Target, the phosphopantetheine-binding protein of Nocardia terpenica: MTAEPSPRQEPSAPSRSELLAMVADQLGRAPSELDPEANLLTEGLESLQMLRLVTRWRRSGLNVSFSVLAREQSVVAWERHLRAVAEESAS

Starting nanobody, numbered sequentially along the chain: QVQLVESGGGLVQAGGSLRLSCAASGSISSIEPVGWYRQAPGKQRELVAAITDSGIPVYADSVKGRFTISRDNAKNTVYLQMNSLKPGDTAVYYCNLQRLSRGVSEEYWGQGTQVTVSS

The two are predicted to dock like this:
Amino acid sequence: MTAEPSPRQEPSAPSRSELLAMVADQLGRAPSELDPEANLLTEGLESLQMLRLVTRWRRSGLNVSFSVLAREQSVVAWERHLRAVAEESAS
Amino acid sequence: QVQLVESGGGLVQAGGSLRLSCAASGSISSIEPVGWYRQAPGKQRELVAAITDSGIPVYADSVKGRFTISRDNAKNTVYLQMNSLKPGDTAVYYCNLQRLSRGVSEEYWGQGTQVTVSS
Repeated sequence: MTAEPSPRQEPSAPSRSELLAMVADQLGRAPSELDPEANLLTEGLESLQMLRLVTRWRRSGLNVSFSVLAREQSVVAWERHLRAVAEESAS
Repeated sequence: QVQLVESGGGLVQAGGSLRLSCAASGSISSIEPVGWYRQAPGKQRELVAAITDSGIPVYADSVKGRFTISRDNAKNTVYLQMNSLKPGDTAVYYCNLQRLSRGVSEEYWGQGTQVTVSS
């Protein structure tokens, strides 16, 4: 098996409701149980779970890094950053 | 493009150690995540360990305390030290990196190196 770069993607940032669902799934909770402004580290999100999400988004073409998301760990902050990354990629 | 060359796999007794290396044909200092995945027969490929550009390691629960990931950016190499190996660690181990660019994710995998842990 040879290494192959990902194809070009037309990035689409997840909506707030989609992001809540993705994070809640990692935590084993319902999306309604998450406060979008809560600190996800305090909510129990582990670095591996976060990296899985980052890897998924990067594979879809969103130019996001683990370090950037780690600085401000909330659904609101992540939504804002992912949207900005998607708009930058579309240019 | 980036080429990844893995080495260090083999057959080892349970309780033993192996050190995997993944050498890249270009700079890895600005690339994250960089890490190791494994795939056992009949299972999906799973993340084992990754290391961020800032040097923060991330591990799967099943390997915490036994495996240590590190990177040497001067040598463009990522290492996985595997201690206290168990038969459940038997798998093909793949090095993975992603290069970020404007709107494009470039993902590279090595060919894999077999790790077999006998009981």

All structures and binding effects described here are computed predictions, not measurements.

## Round 1

Replacing the binder's valine 58 with tryptophan, in CDR2, is predicted to be deleterious. Valine rests against the target's Ser47, Leu48 and Leu51, whereas the variant cannot be placed reliably on the target. The rigid indole may be too bulky for this helical surface. The starting design remains the template, the best design so far and the basis for the next round.

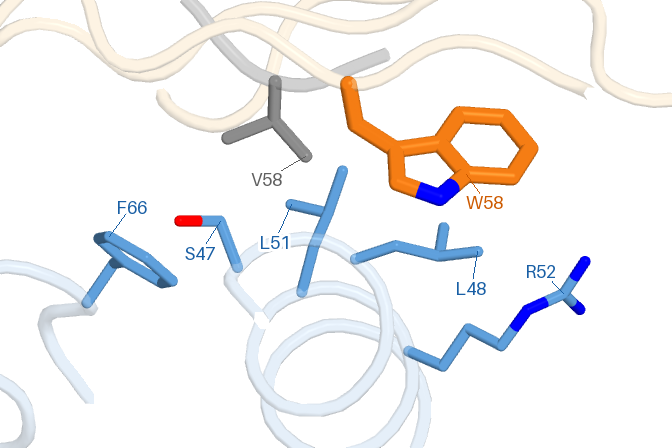
Valine 58 to tryptophan near target Ser47, Leu48 and Leu51, with the old side chain gray, the new one orange and target residues blue. The close-ups each come from a single predicted structure, whose polar contacts are dashed; some don't hold up in repeat predictions, and the text doesn't count them.

## Round 2

With proline 33 to glutamate in CDR1, predicted affinity is much higher. Proline lies against the target's Leu51 and Arg58. Glutamate keeps the leucine contact and forms a salt bridge with the arginine, a charge pairing that probably drives the gain.

The nanobody also shifts: its Glu32 and Leu100 reach target Ser65, and its Ser105 backbone hydrogen-bonds to target Asn63, while its Leu47 leaves target Leu48. This variant becomes the template.

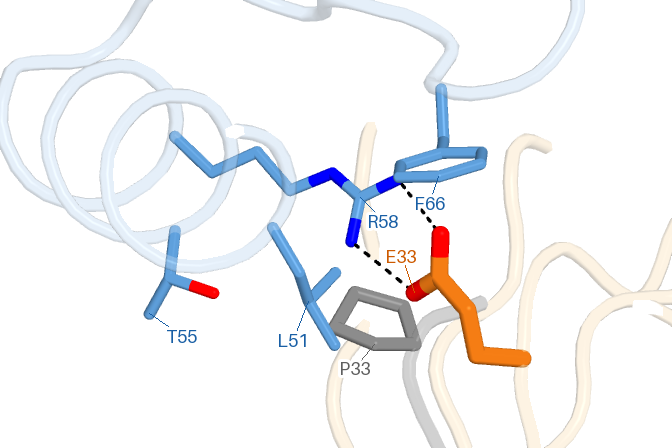
Proline 33 to glutamate beside target Leu51 and Arg58.

## Round 3

Arginine 99 to aspartate, in CDR3, scores far below the template and is dropped. Neither residue makes a lasting contact with the target, so the interface offers no direct explanation. The charge reversal might disturb the loop's shape.

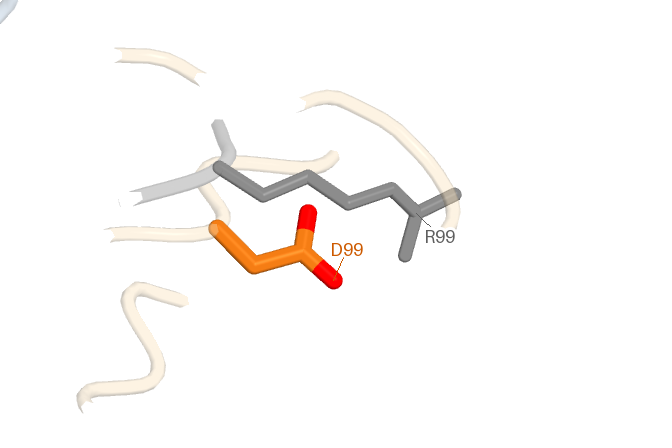
Arginine 99 to aspartate, with no target residue close enough to draw.

## Round 4

Changing the binder's valine 58 to asparagine is predicted to be strongly deleterious. The nanobody docks differently, with asparagine hydrogen-bonding to target Ser67 and touching Val68, away from valine's site on Ser47, Leu48 and Leu51. A polar amide seems a poor partner for that leucine-rich patch, and valine stays.

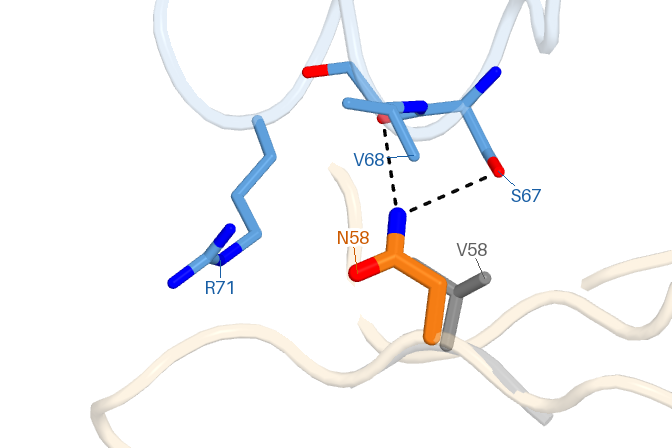
Valine 58 to asparagine near target Ser67 and Val68, with the old binder laid onto the new pose.

## Round 5

Glutamate 32 to arginine in CDR1, together with leucine 100 to valine in CDR3, is far inferior by the score. Glutamate forms a salt bridge with target Arg58 and hydrogen bonds with Ser65 and the Phe66 backbone. Arginine loses these and puts a positive charge beside Arg58. Leucine lies against target Asn63 and Ser65, but the shorter valine only grazes Asn63. Repulsion and lost packing could both contribute, and neither replacement is kept.

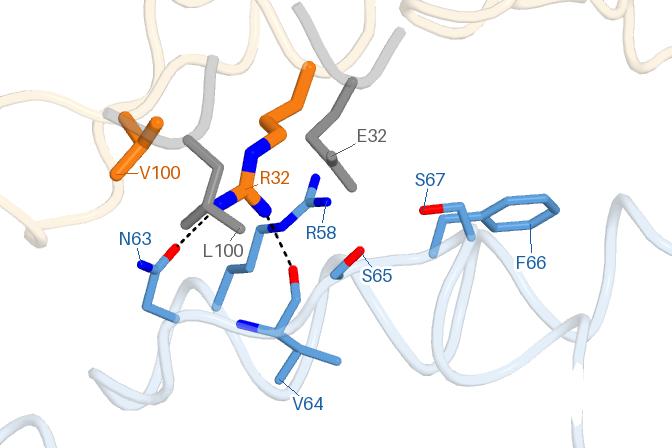
Glutamate 32 to arginine and leucine 100 to valine around target Arg58, Asn63 and Ser65.

## Round 6

Serine 30 to asparagine in CDR1, combined with serine 105 to alanine in CDR3, scores above the template. Position 30 has no persistent target contact with either residue. Alanine gives up serine's side-chain hydrogen bond to target Asn63, but keeps the backbone bond and sits against both Asn63 and Arg58. The binder's framework Tyr37 also gains a hydrogen bond to target Arg59.

The hydroxyl at 105 thus appears dispensable, although the gain cannot be assigned to either replacement alone. Both enter the template.

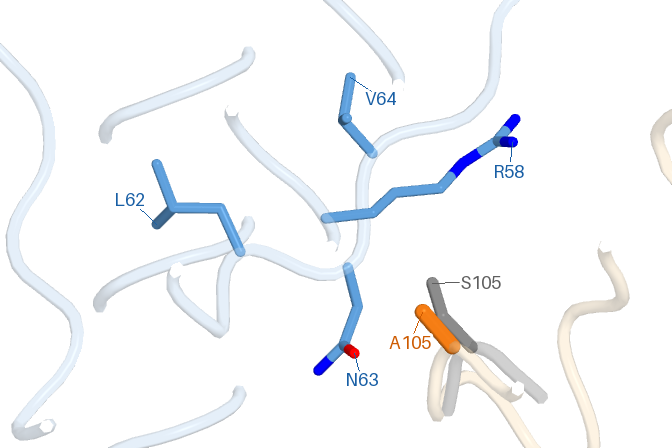
Serine 105 to alanine beside target Arg58 and Asn63.

## Round 7

The pairing of threonine 52 to isoleucine in CDR2 with asparagine 96 to aspartate in CDR3 is predicted to be neutral. Isoleucine meets target Phe66 as threonine does, and aspartate, like asparagine, only brushes target Arg59. The binder's Gln98 gains a hydrogen bond to target Thr55, but the salt bridges from binder Glu33 to target Arg58 and binder Lys64 to target Glu46 disappear. Gains and losses may offset each other, and the template is unchanged.

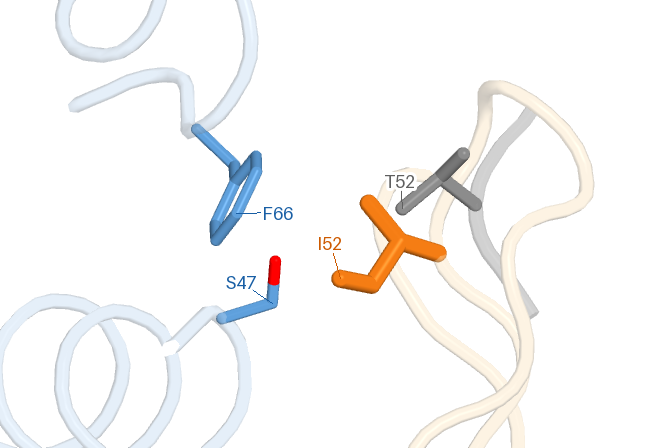
Threonine 52 to isoleucine near target Ser47 and Phe66.

## Round 8

Valine 58 to methionine in the binder is predicted to be beneficial. Methionine retains the contacts with target Ser47, Leu48 and Leu51 and extends to Phe66, although the binder's Thr52 and Glu32 lose their contacts with that phenylalanine. A long, flexible, nonpolar chain plausibly fits this patch in a way that rigid tryptophan and polar asparagine cannot. Met58 is carried forward.

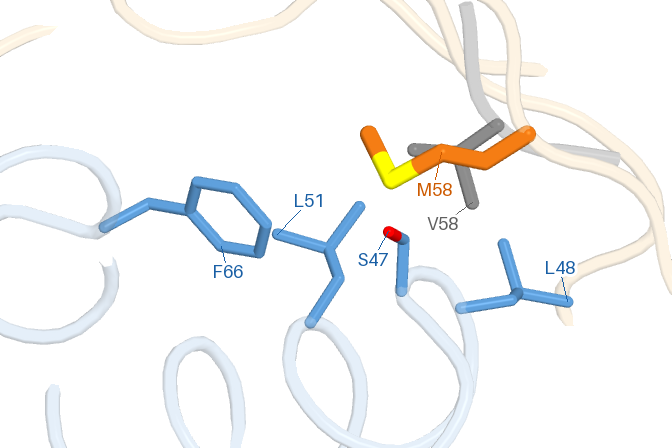
Valine 58 to methionine among target Ser47, Leu48, Leu51 and Phe66.

## Round 9

Predicted affinity is much lower with glutamate 107 to glutamine, in CDR3. Glutamate lies along target Arg59 and forms a salt bridge with it, while the variant yields no trustworthy binding arrangement. Glutamine is nearly the same size but uncharged, which suggests that the negative charge matters. The template keeps Glu107.

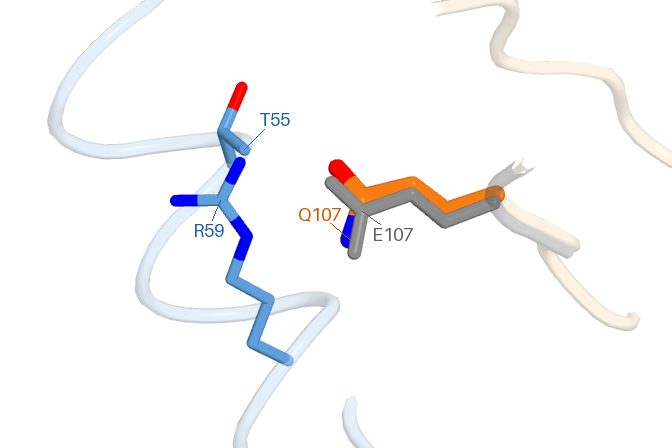
Glutamate 107 to glutamine near target Thr55 and Arg59, with the variant laid onto the earlier pose.

## Round 10

Leucine 100 to valine with glutamate 107 to aspartate scores far below the template, and both are discarded. Valine touches target Arg58 and Asn63 but loses leucine's contact with Ser65. Aspartate keeps the salt bridge to target Arg59 without glutamate's packing, and the binder's Tyr37 loses its hydrogen bond to that arginine. Both side chains are shorter, so reach may matter, but their effects cannot be separated.

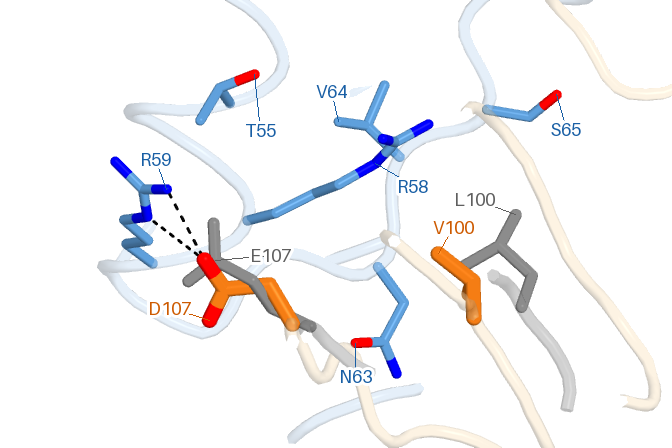
Leucine 100 to valine and glutamate 107 to aspartate near target Arg58, Arg59 and Asn63.

## Round 11

Glutamate 33 to isoleucine plus leucine 100 to alanine is predicted to be strongly deleterious. Isoleucine touches target Leu51 and Phe66 but cannot form the salt bridge to Arg58. Alanine only skims target Arg58 and Asn63, and the backbone hydrogen bond from binder Ala105 to Asn63 is lost. The new nonpolar contact apparently fails to offset these losses, and the template stands.

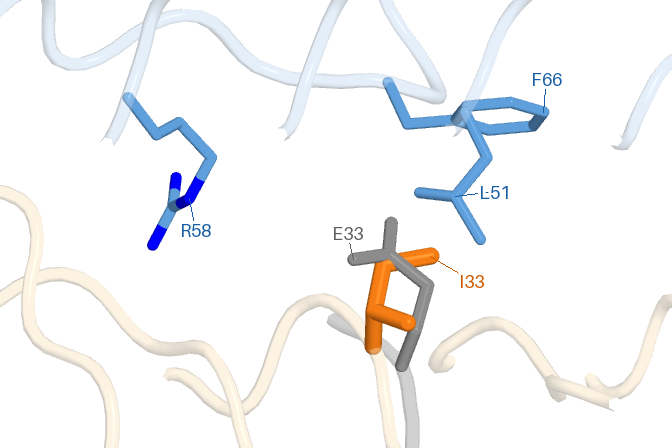
Glutamate 33 to isoleucine beside target Leu51, Arg58 and Phe66.

## Round 12

A variant with glutamate 33 to valine and leucine 100 to tryptophan is inferior by the score and is set aside. Valine likewise trades the salt bridge with target Arg58 for contact with Phe66. Tryptophan keeps leucine's contact with target Ser65 and hydrogen-bonds to the Asn63 backbone. The drop is milder than in round 11, perhaps because a large residue still covers this loop, though both positions differ between the variants.

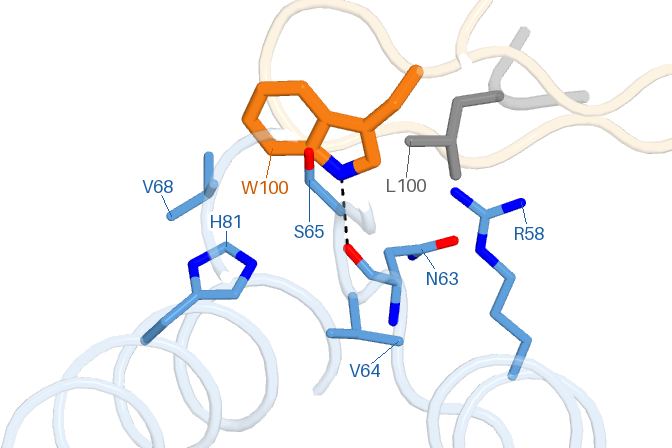
Leucine 100 to tryptophan near target Asn63, Val64 and Ser65.

## Round 13

Alanine 50 to glycine in CDR2, along with asparagine 96 to isoleucine in CDR3, makes predicted affinity much lower. Alanine lightly touches target Leu48 and Leu51, and asparagine target Arg59, but neither new residue keeps a regular contact. The nanobody shifts, and its Gln98 and Glu107 lose their packing against target Arg58 and Arg59, respectively. One or both of the original residues may help position the binding face, and both are retained.

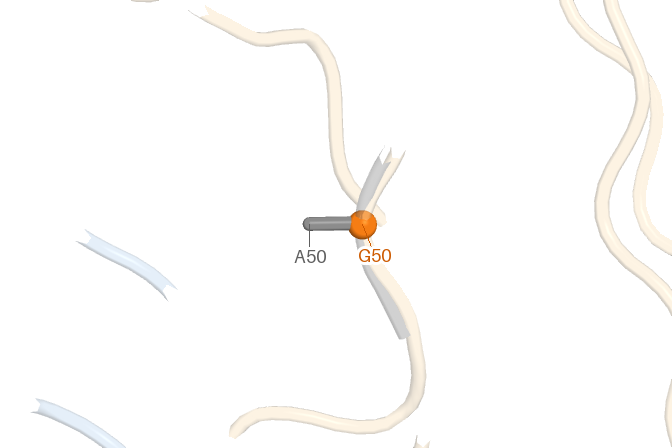
Alanine 50 to glycine, with the old binder laid onto the new pose and no target residue close enough to draw.

## Round 14

Reverting glutamate 33 to proline scores far below the template. Proline touches target Leu51 and Phe66, but the salt bridge to Arg58 is gone, and the binder's Tyr37 and Glu107 lose contacts with target Arg59. This single replacement mirrors round 2 and supports the inference that position 33 needs its negative charge. Glutamate stays.

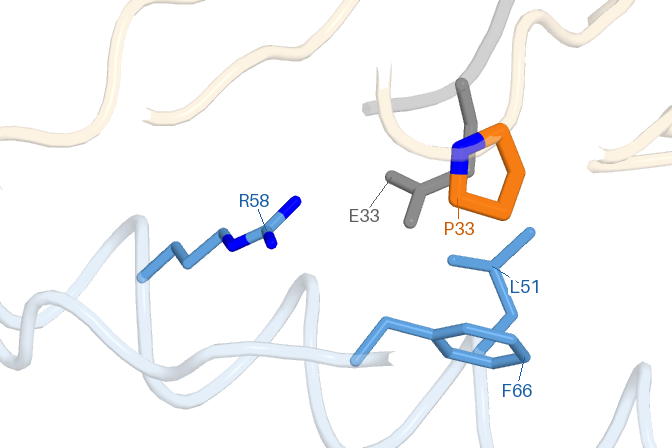
Glutamate 33 to proline beside target Leu51, Arg58 and Phe66.

## Round 15

Glutamate 107 to tryptophan is predicted to be strongly deleterious and is not adopted. The carboxylate that pairs with target Arg59 is removed and, as with glutamine, the model finds no dependable placement. An aromatic ring can stack against arginine, but here it seems no substitute for the charge.

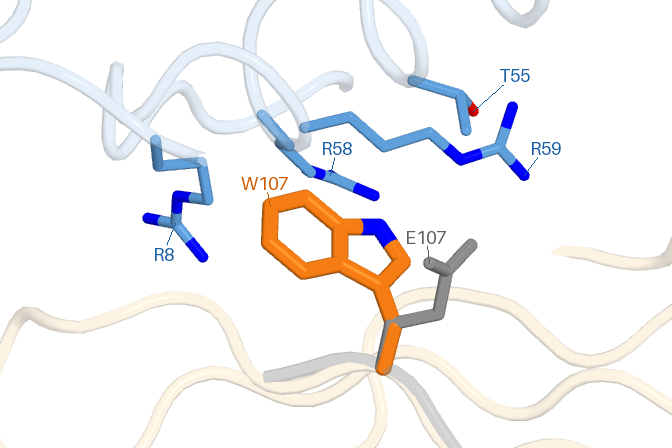
Glutamate 107 to tryptophan near target Arg58 and Arg59, with the variant laid onto the earlier pose.

## Round 16

Alanine 50 to threonine is far inferior by the score. Alanine sits at the edge of target Leu48 and Leu51, whereas threonine hydrogen-bonds to target Arg56 in a different docking arrangement. The original arrangement may not accommodate a branched, polar residue here, so alanine remains.

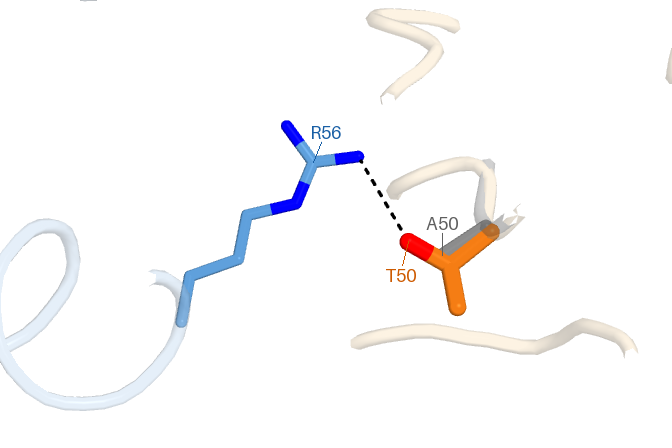
Alanine 50 to threonine near target Arg56, with the old binder laid onto the new pose.

## Round 17

Replacing the binder's tyrosine 59 with asparagine, in CDR2, leaves predicted affinity about the same. Both residues make only glancing contact with target Leu48, so the aromatic ring seems to add little. The template is unchanged.

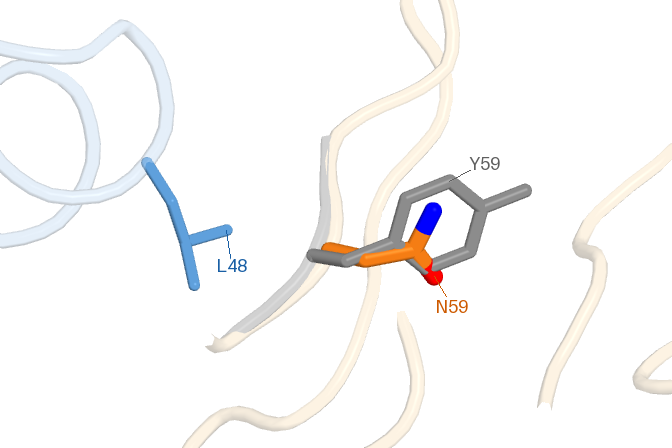
Tyrosine 59 to asparagine near target Leu48.

## Round 18

Tyrosine 59 to histidine in the binder is predicted to be neutral. Histidine also just brushes target Leu48, consistent with a tolerant position at the rim of the interface. Tyrosine is kept.

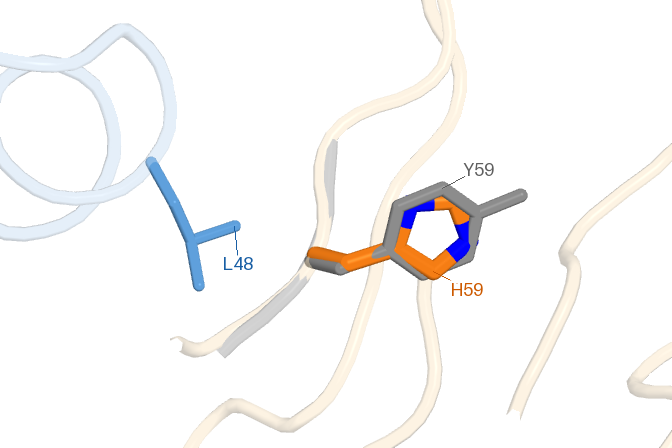
Tyrosine 59 to histidine near target Leu48.

## Round 19

Glutamate 32 to isoleucine scores far below the template and is not carried forward. The salt bridge to target Arg58 and the hydrogen bond to Ser65 vanish, and the nanobody adopts another orientation, with isoleucine grazing target Leu48 and Leu51. Together with round 5, this suggests that the carboxylate helps anchor CDR1.

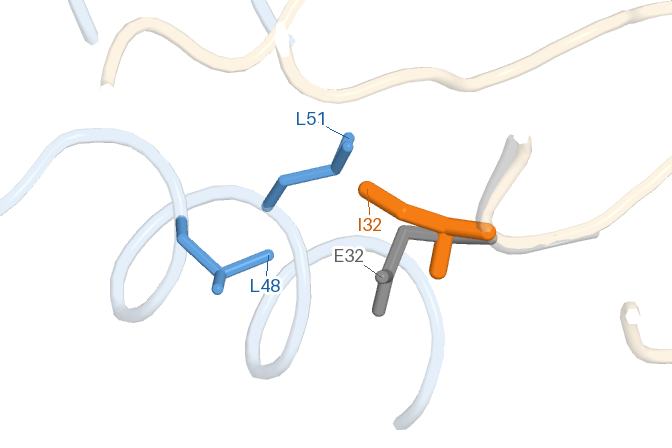
Glutamate 32 to isoleucine near target Leu48 and Leu51, with the old binder laid onto the new pose.

## What the predictions favor

The best design is the template from round 8, carrying serine 30 to asparagine, proline 33 to glutamate, valine 58 to methionine and serine 105 to alanine. It scores far above the start, and its interface is modelled with confidence.

Final sequence: QVQLVESGGGLVQAGGSLRLSCAASGSISNIEEVGWYRQAPGKQRELVAAITDSGIPMYADSVKGRFTISRDNAKNTVYLQMNSLKPGDTAVYYCNLQRLSRGVAEEYWGQGTQVTVSS

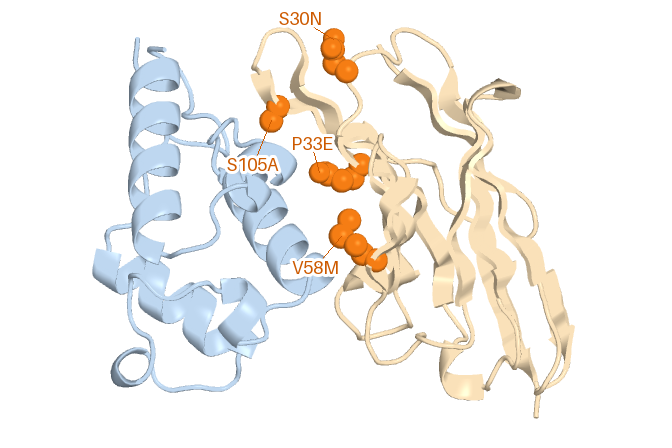
The final complex, with the target pale blue, the binder pale orange and side chains that differ from the start as orange spheres.

Above all, the predictions favor negative charge facing the target's Arg58 and Arg59. The binder's Glu32 and Glu33 pair with the first, and Glu107 with the second, supported by hydrogen bonds from Gln98 and Tyr37, respectively. The target's patch of Leu48, Leu51 and Phe66 favors a flexible nonpolar residue at binder position 58, with methionine the best of those tried and framework Leu47 alongside. At the target's Asn63 and Ser65 loop, the favored design has leucine at binder position 100 and alanine at 105, though neither is tested alone. Binder position 59 tolerates change.

The predictions argue against neutral or positive residues in place of the binder's three key glutamates, tryptophan or asparagine at its position 58, threonine at 50 and aspartate at 99. Every variant that shrinks binder Leu100 also fares much worse, although each carries a second replacement.